# Mutating a nanobody against an actinomycete RNA-binding protein

The target is an RNA-binding protein from Actinomycetes, or possibly one domain of it. The site is mostly helical and rich in aspartate and glutamate, with arginines and a few nonpolar residues among them.

Target sequence: MALTKKQTKQLRAMANQLKPLVYVGKNDLTDSAIRQADETIEKRELIKGQVQDGSGMDAREAAERLADALGADVVQVIGNRFVLFRVSKRDDVEHIRLVRE

Starting nanobody (VHH) sequence: QLQLVESGGGLVQPGGSLRLSCEASGFTNRPYSRYWYRQAPGKQRELVAFISRSGYTSYADSVKGRFTISRDNAKNTVYLQMNSLRPEDTAIYYCVTIGVTGGRARQYWGKGTPVTVSS

Predicted starting complex, target first:
Amino acid sequence: MALTKKQTKQLRAMANQLKPLVYVGKNDLTDSAIRQADETIEKRELIKGQVQDGSGMDAREAAERLADALGADVVQVIGNRFVLFRVSKRDDVEHIRLVRE
Amino acid sequence: QLQLVESGGGLVQPGGSLRLSCEASGFTNRPYSRYWYRQAPGKQRELVAFISRSGYTSYADSVKGRFTISRDNAKNTVYLQMNSLRPEDTAIYYCVTIGVTGGRARQYWGKGTPVTVSS
Repeated sequence: MALTKKQTKQLRAMANQLKPLVYVGKNDLTDSAIRQADETIEKRELIKGQVQDGSGMDAREAAERLADALGADVVQVIGNRFVLFRVSKRDDVEHIRLVRE
Repeated sequence: QLQLVESGGGLVQPGGSLRLSCEASGFTNRPYSRYWYRQAPGKQRELVAFISRSGYTSYADSVKGRFTISRDNAKNTVYLQMNSLRPEDTAIYYCVTIGVTGGRARQYWGKGTPVTVSS
């Protein structure tokens, strides 16, 4: 189910305070990078990533490819940074409560 | 069970065109992303084209302007239109998608369809 406009706005506001935890480097999206991002988003649900200089991939492409690999939603792309969201299936994490429509 | 079947490969002269198809079966009722990879003999597999679940598309620099990826959701099929083919495009072309099963992302690969560009 796609995020609503209100939910996207909520997540963008929450993301303002996040530090990038996922970096996309010169070697593009490796299996190792995808696995690390998968573990991170499963624990945090909302994560910020950054495309490093010299990668050859813009932030939109990196976000779309990584979100596809993770089964995540692209919340925001600004400059060389992006924000992804995926609801965690773990019971031992603090779930983000999305606003209702 | 998600299954991918490529078709449309063959022998073509330089400057010619081919249209590859990738039909998915066993999917749920939603769009899937698709990747086209190719691997020439003795070379590493390379990403050629990508279409995301949302419809975002991207291409390798070597094929931009010549190849176009598109999707027909009604048929659950993704196409790769390859124009102005060059001998360097000779490869086995693989259709790939990513599915999440049991909370894990898994890559699903087709068996590949060979494309030969030669006089």

Numbering runs sequentially along each chain, without an antibody scheme. All structures and effects on binding are computed, not measured.

At the start, the binder's CDR2 loop makes most of the contact, with F50 and Y56 lying against the target's helix from R60 to D68. Each design mutates the baseline, meaning the best binder so far.

## Y56H

What happens when histidine replaces the binder's Y56?

The mutation is predicted to be severely damaging. Y56 rests against the target's R60, E61 and E64, whereas the histidine design cannot be placed reliably. Charged side chains have nonpolar stems, which tyrosine may cover better than a smaller, more polar ring. The baseline stays.

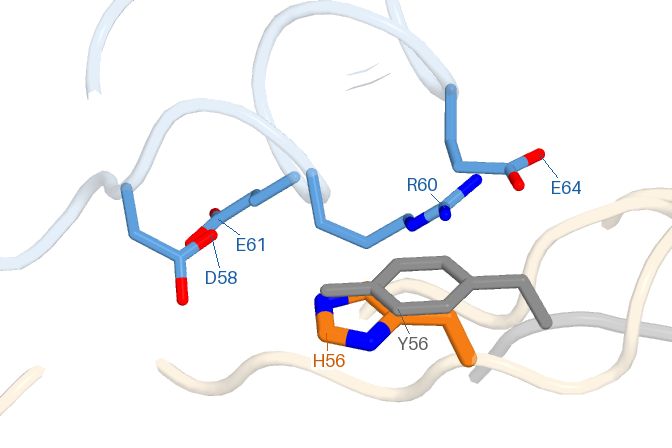
Y56H beside target D58, R60, E61 and E64, with the old side chain gray, the new one orange and target residues blue. Only one of the repeated predictions is pictured each time, with dashes for its possible hydrogen bonds; the discussion ignores those that don't recur across predictions.

## Y56D and S58K

How does CDR2 fare with aspartate at 56 and lysine at 58?

The result is a large predicted loss, so neither is kept. The binder's S58 only grazes target E61, and the new design has no dependable pose. Aspartate would bring negative charge near the target's E61 and E64, though either mutation could be responsible.

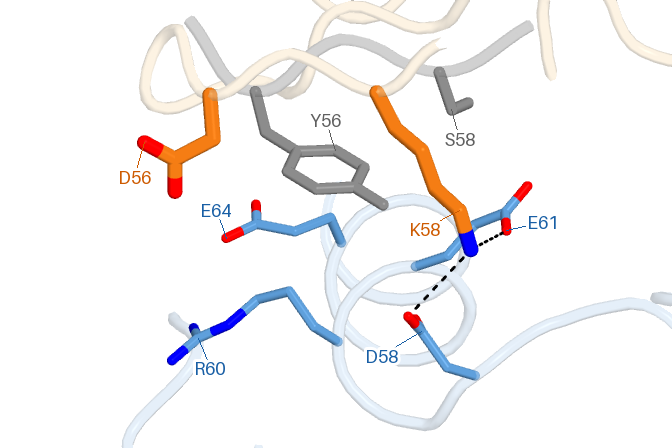
Y56D and S58K with target D58, R60, E61 and E64.

## G99L

What does leucine do in place of a CDR3 glycine?

It is predicted to be tolerated, leaving the baseline unchanged. Neither residue holds a steady contact with the target, which may be why the added bulk matters so little.

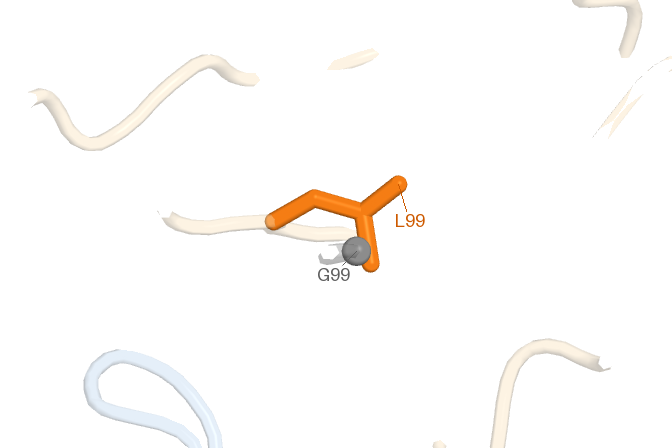
G99L, with no target residue close enough to draw.

## Y56R

How does arginine compare with tyrosine at binder position 56?

The modelled interaction gets much weaker, and tyrosine stays. Arginine could in principle pair with the target's E61 or E64, but no convincing bound arrangement emerges. Opposite charge alone seems a poor substitute for the ring's packing.

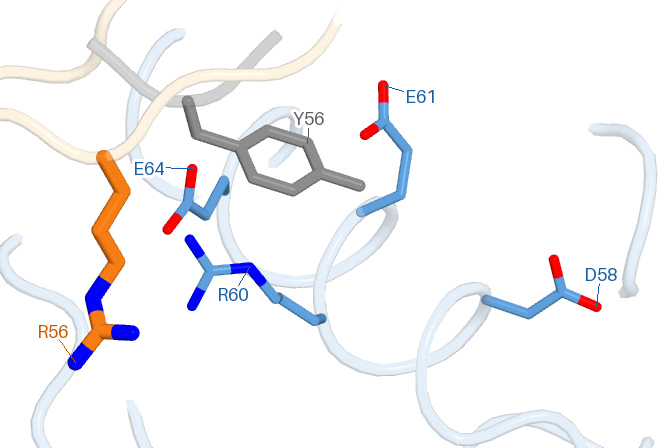
Y56R near target D58, R60, E61 and E64.

## Q107K

What follows from putting lysine at 107 in CDR3?

The modelled interaction is essentially unchanged, and the baseline keeps glutamine. Q107 brushes the target's D31, while lysine brushes both L29 and D31, apparently too lightly to matter.

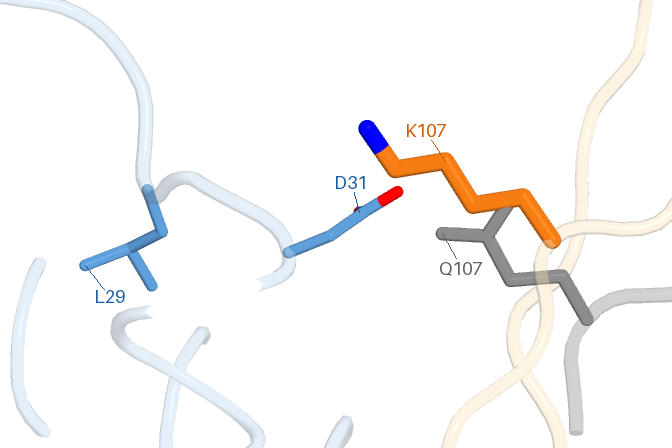
Q107K beside target L29 and D31.

## Y56S

What if the binder's Y56 becomes serine?

A large predicted loss follows, and the mutation is dropped. The design has no trustworthy pose to inspect. Serine retains a hydroxyl but is probably too short to span the target's R60, E61 and E64 as tyrosine does.

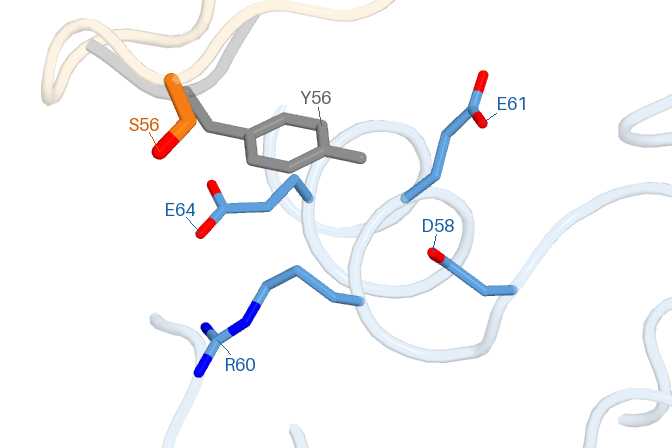
Y56S laid onto the baseline's pose, with target D58, R60, E61 and E64.

## F50Y and S52R

How does CDR2 respond to tyrosine at 50 and arginine at 52?

The pair is predicted to be highly damaging and is set aside. In the baseline, F50 lies against the target's E64, R65 and D68, and S52 hydrogen-bonds to E64. The larger replacements may crowd this patch, but the new pose is uncertain and their effects cannot be separated.

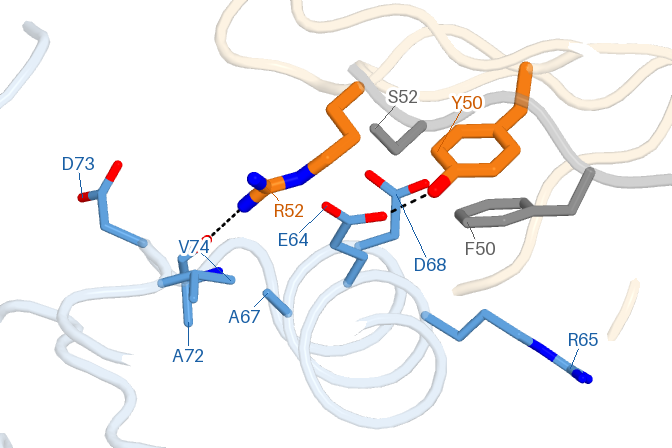
F50Y and S52R with target E64, R65, A67, D68, A72, D73 and V74.

## Y56K

What does lysine bring to binder position 56?

It brings a large predicted loss, so the baseline stands. Tyrosine's packing against target R60, E61 and E64 gives way to an unresolved placement. As with arginine, a flexible cation seems unable to replace the broad ring.

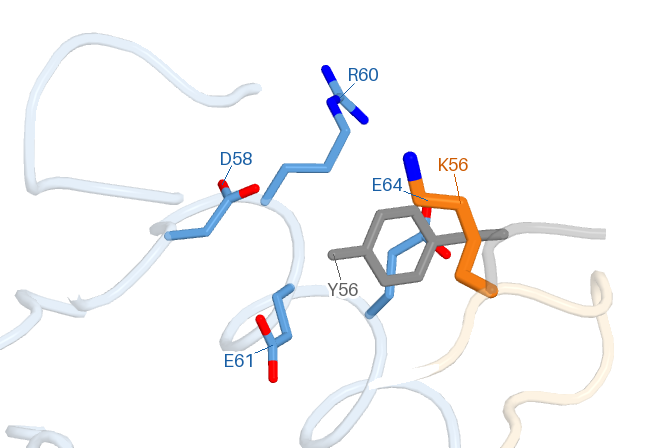
Y56K alongside target D58, R60, E61 and E64.

## R53Y and Y56A

What happens with tyrosine at 53 and alanine at 56 in CDR2?

The modelled interaction gets far weaker, and both are discarded. The binder's R53 hydrogen-bonds to the backbone of target A72, while the new design lacks a credible pose. Losing the Y56 ring could be explanation enough, leaving the effect of R53Y unknown.

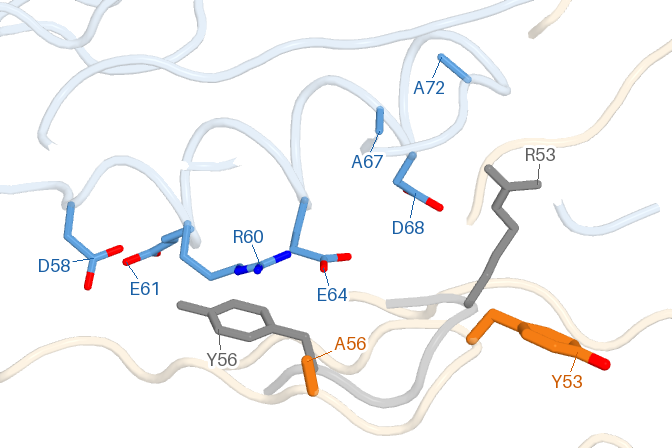
R53Y and Y56A laid onto the baseline's pose, with target D58, R60, E61, E64, A67, D68 and A72.

## Y56E and Q107H

How do glutamate at 56 in CDR2 and histidine at 107 in CDR3 fare together?

They are predicted to be very damaging and are not retained. No reliable pose shows the new contacts. Glutamate would face the target's acidic E61 and E64, a likelier cause than altering the faint contact between binder Q107 and target D31.

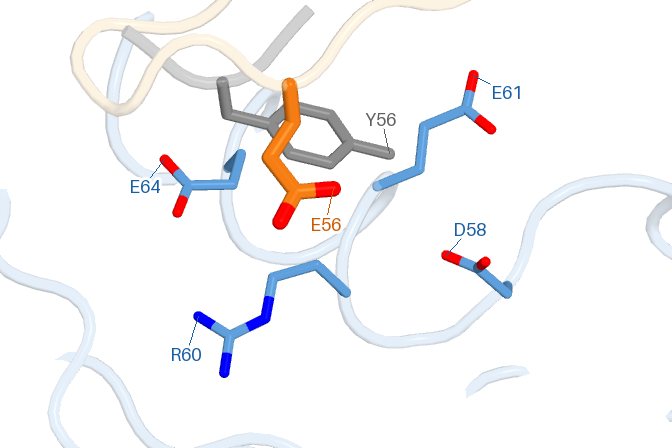
Y56E with target D58, R60, E61 and E64.

## S54R

What if arginine replaces S54 in CDR2?

The result is a large predicted gain, and this design becomes the baseline. Serine hydrogen-bonds to target E64, yet arginine has no steady partner.

Elsewhere, binder Y35 gains a hydrogen bond to target R65, and target D68 gains packing from S52 and a hydrogen bond from the R53 backbone. Target E64 loses its F50 packing and S52 hydrogen bond, and binder R53 releases target A72. Positive charge may suit this acidic surface, but direct R54 contacts do not explain the gain.

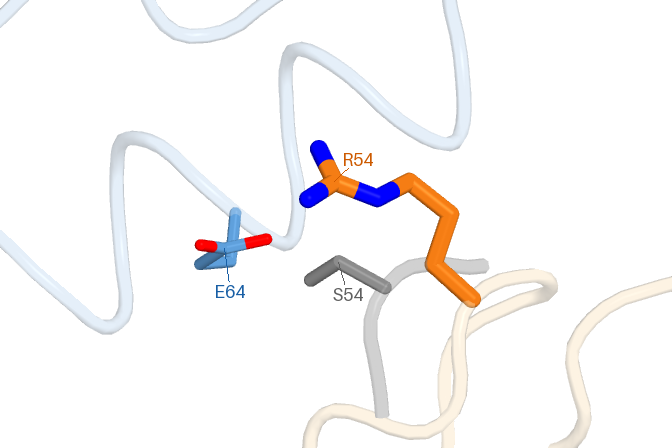
S54R beside target E64.

## F50W and S52K

What comes of tryptophan at 50 and lysine at 52 in CDR2?

The modelled interaction gets much weaker, so the baseline holds. Binder F50 and S52 both sit against target D68, with F50 also on R65, but the new design cannot be positioned with confidence. Enlarging both residues again suggests crowding, without showing which is responsible.

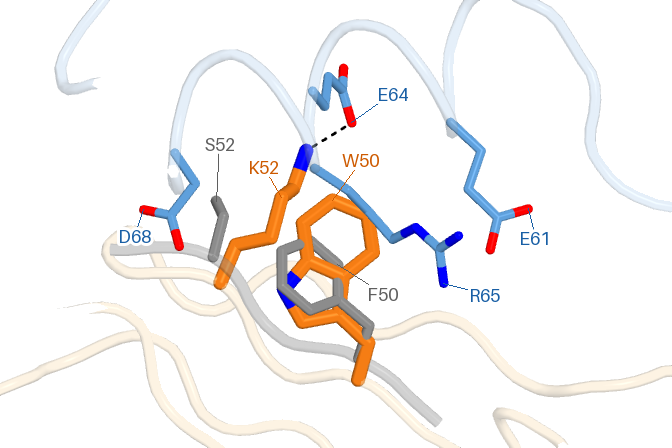
F50W and S52K with target E61, E64, R65 and D68.

## R53L and Y56S

How does CDR2 do with leucine at 53 and serine at 56?

The predicted loss is large, and neither carries forward. In the baseline, R53 holds target D68 through hydrogen bonds, packing and a salt bridge. Leucine cannot form that bridge, and serine removes the Y56 ring. With no settled pose, either or both may matter.

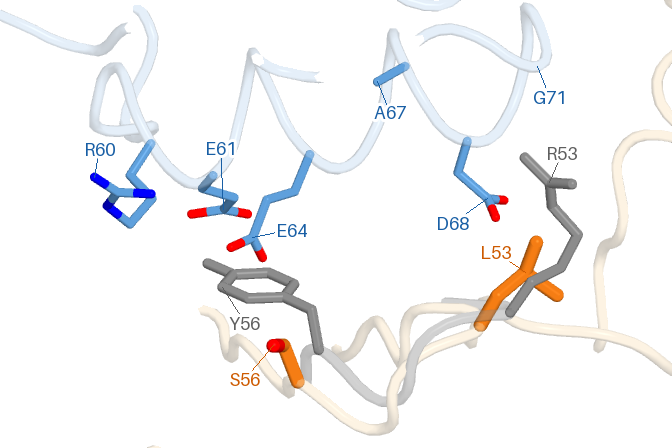
R53L and Y56S with target R60, E61, E64, A67, D68 and G71.

## Y35N

What does asparagine do in place of Y35 in CDR1?

It is predicted to be damaging, and tyrosine remains. Y35 hydrogen-bonds to and lies against target R65, which asparagine hardly reaches. Binder Y37 and L47 pick up R65, and F50 regains target E64, while S52 loses its packing on target D68. These shifts apparently fail to make up for tyrosine's reach.

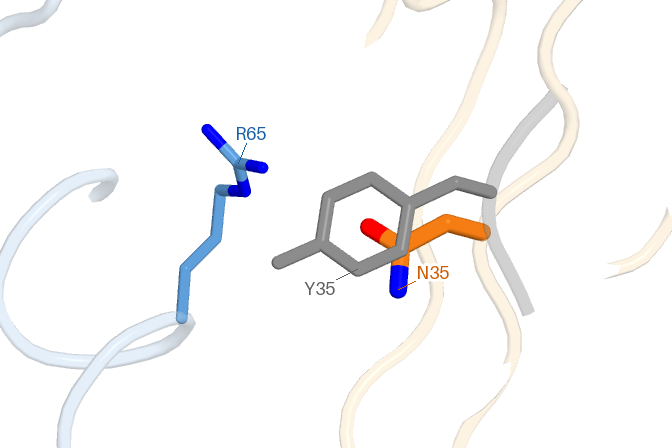
Y35N next to target R65.

## Y56T

How does threonine fare at binder position 56?

The modelled interaction gets far weaker, leaving the baseline in place. No clear pose emerges. Threonine's short branch probably cannot cover the target's R60, E61 and E64 as the ring does.

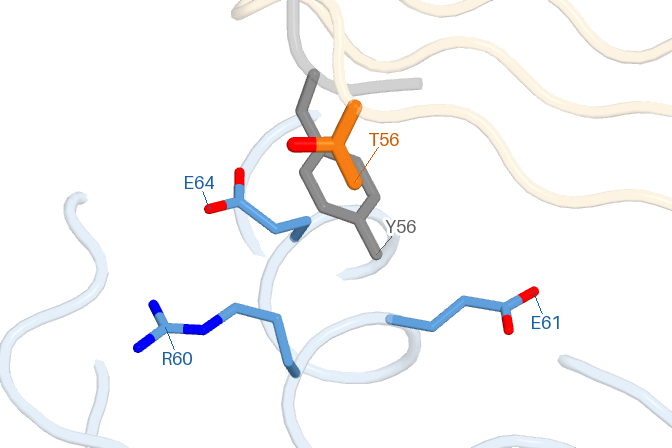
Y56T near target R60, E61 and E64.

## R53S and A105L

What happens with serine at 53 in CDR2 and leucine at 105 in CDR3?

The pair is predicted to be advantageous and joins the baseline. Serine gives up the salt bridge and packing with target D68 but hydrogen-bonds to it through backbone and side chain. Leucine keeps alanine's contacts with target D31 and I34 and extends to target R35.

Binder F50 and S52 shift from target D68 toward E64, and S33 loses its hydrogen bond to D68. Leucine's wider packing is a plausible contributor, but neither mutation is tested alone.

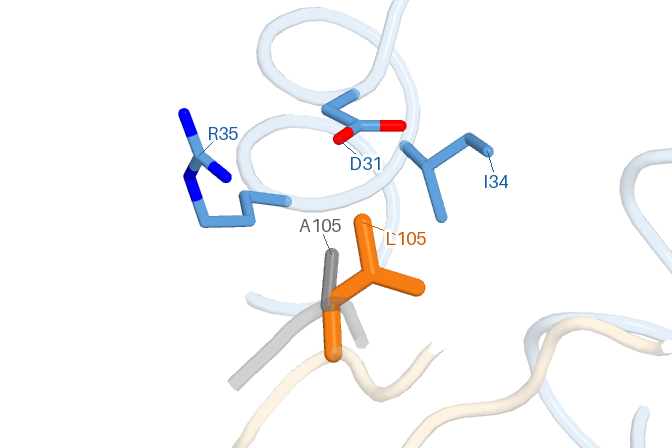
A105L with target D31, I34 and R35.

## Y56S and G99L

How does this baseline respond to serine at 56 and leucine at 99?

The combination is predicted to be tolerated, with no clear gain, so it is not adopted. Serine trades tyrosine's packing for a hydrogen bond to target E64. Glycine skims target A69, and leucine skims both D68 and A69.

Binder R30 gains packing with target G71, V100 with target L70, and S33 regains its hydrogen bond to target D68, while R54 loses the bonds it makes to target E64 in this baseline. Since Y56S alone is very damaging in the starting binder's prediction, G99L or the accumulated mutations may compensate here.

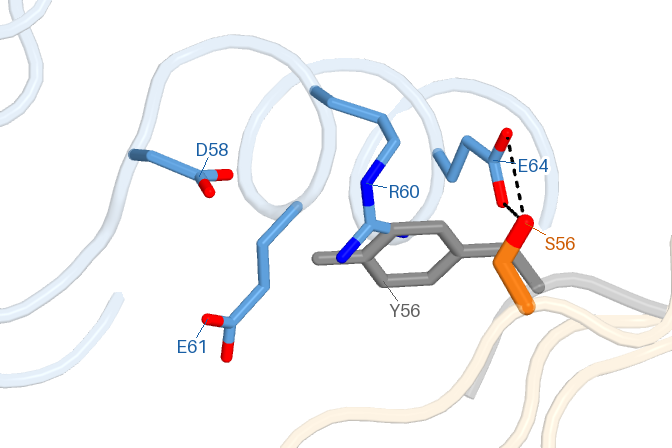
Y56S beside target D58, R60, E61 and E64.

## S33G and Q107K

What follows from glycine at 33 in CDR1 and lysine at 107 in CDR3?

The modelled interaction gets stronger, making this the baseline. Serine's packing against target D68 becomes a hydrogen bond from the glycine backbone. Glutamine's hydrogen bond to target D31 becomes a lysine salt bridge, and binder R30 settles against target G71.

Glycine may let the backbone approach more closely, and lysine complements the acid. Q107K alone changes little in the starting binder, so the gain may reflect S33G, the altered surroundings or both.

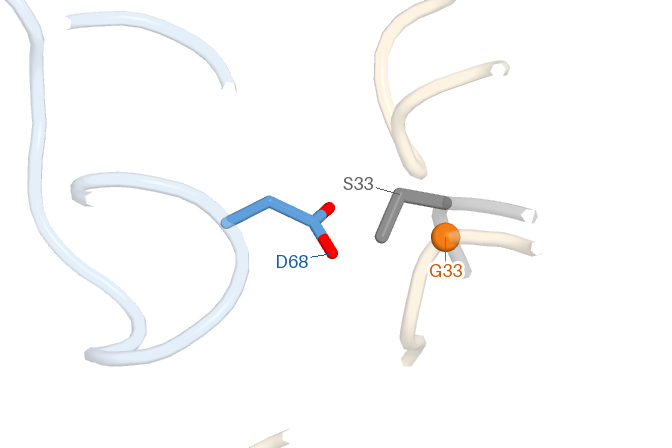
S33G beside target D68.

## Y56R and G103N

What do arginine at 56 in CDR2 and asparagine at 103 in CDR3 do together?

They produce a large predicted loss and are left out. Arginine forms a salt bridge with target D58 and lies against R60 and E64, but it loses tyrosine's E61 contact and brings like charge near R60. Asparagine loses glycine's slight touch on target D38, while binder R54 gains a hydrogen bond to the target's A72 backbone. Repulsion and poorer packing at 56 are plausible causes, though G103N may contribute.

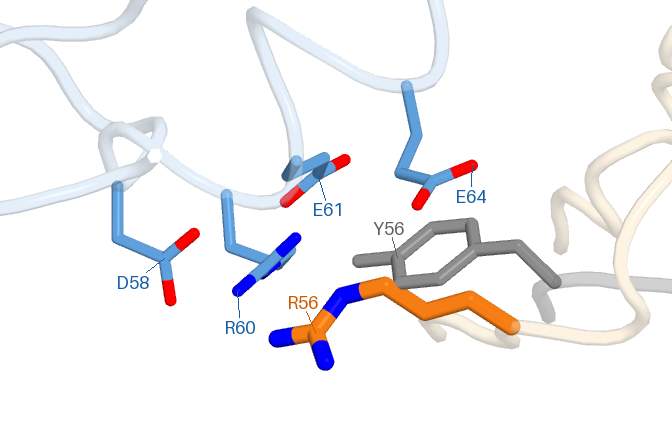
Y56R among target D58, R60, E61 and E64.

## The resulting design: S33G, R53S, S54R, A105L and Q107K

The best design overall shows a large predicted gain over the start, and its interface is modelled with confidence.

Final sequence: QLQLVESGGGLVQPGGSLRLSCEASGFTNRPYGRYWYRQAPGKQRELVAFISSRGYTSYADSVKGRFTISRDNAKNTVYLQMNSLRPEDTAIYYCVTIGVTGGRLRKYWGKGTPVTVSS

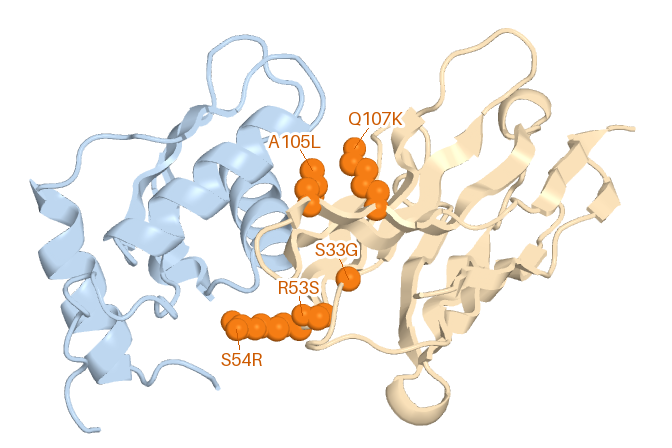
The whole final complex, with the target pale blue, the binder pale orange and side chains that differ from the start as orange spheres.

## What this target wants from a binder

The predictions favor aromatic side chains along the target's charged helix: binder Y56 against R60, E61 and E64, binder F50 against R65 and D68, and binder Y35 hydrogen-bonded to R65. Around target D68, they favor small residues, with the binder's G33 and S53 supplying hydrogen bonds and S52 packing closely.

Positive charge is favored at selected positions. Binder R54 gives the clearest single predicted gain and pairs with target D73 in the final model, although its partners vary between designs. Binder K107 pairs with target D31, while nonpolar L105 covers target D31, I34 and R35. The gains involving positions 33, 53, 105 and 107 come only from paired mutations. Binder R30, S58 and V100 add hydrogen bonds whose individual value is untested.

The predictions argue against shortening Y35 to asparagine, enlarging positions 50 and 52 together, or replacing Y56, even with a charge that looks complementary. Serine at 56 is tolerated only alongside G99L in an already improved binder, so tyrosine remains the best-supported choice there.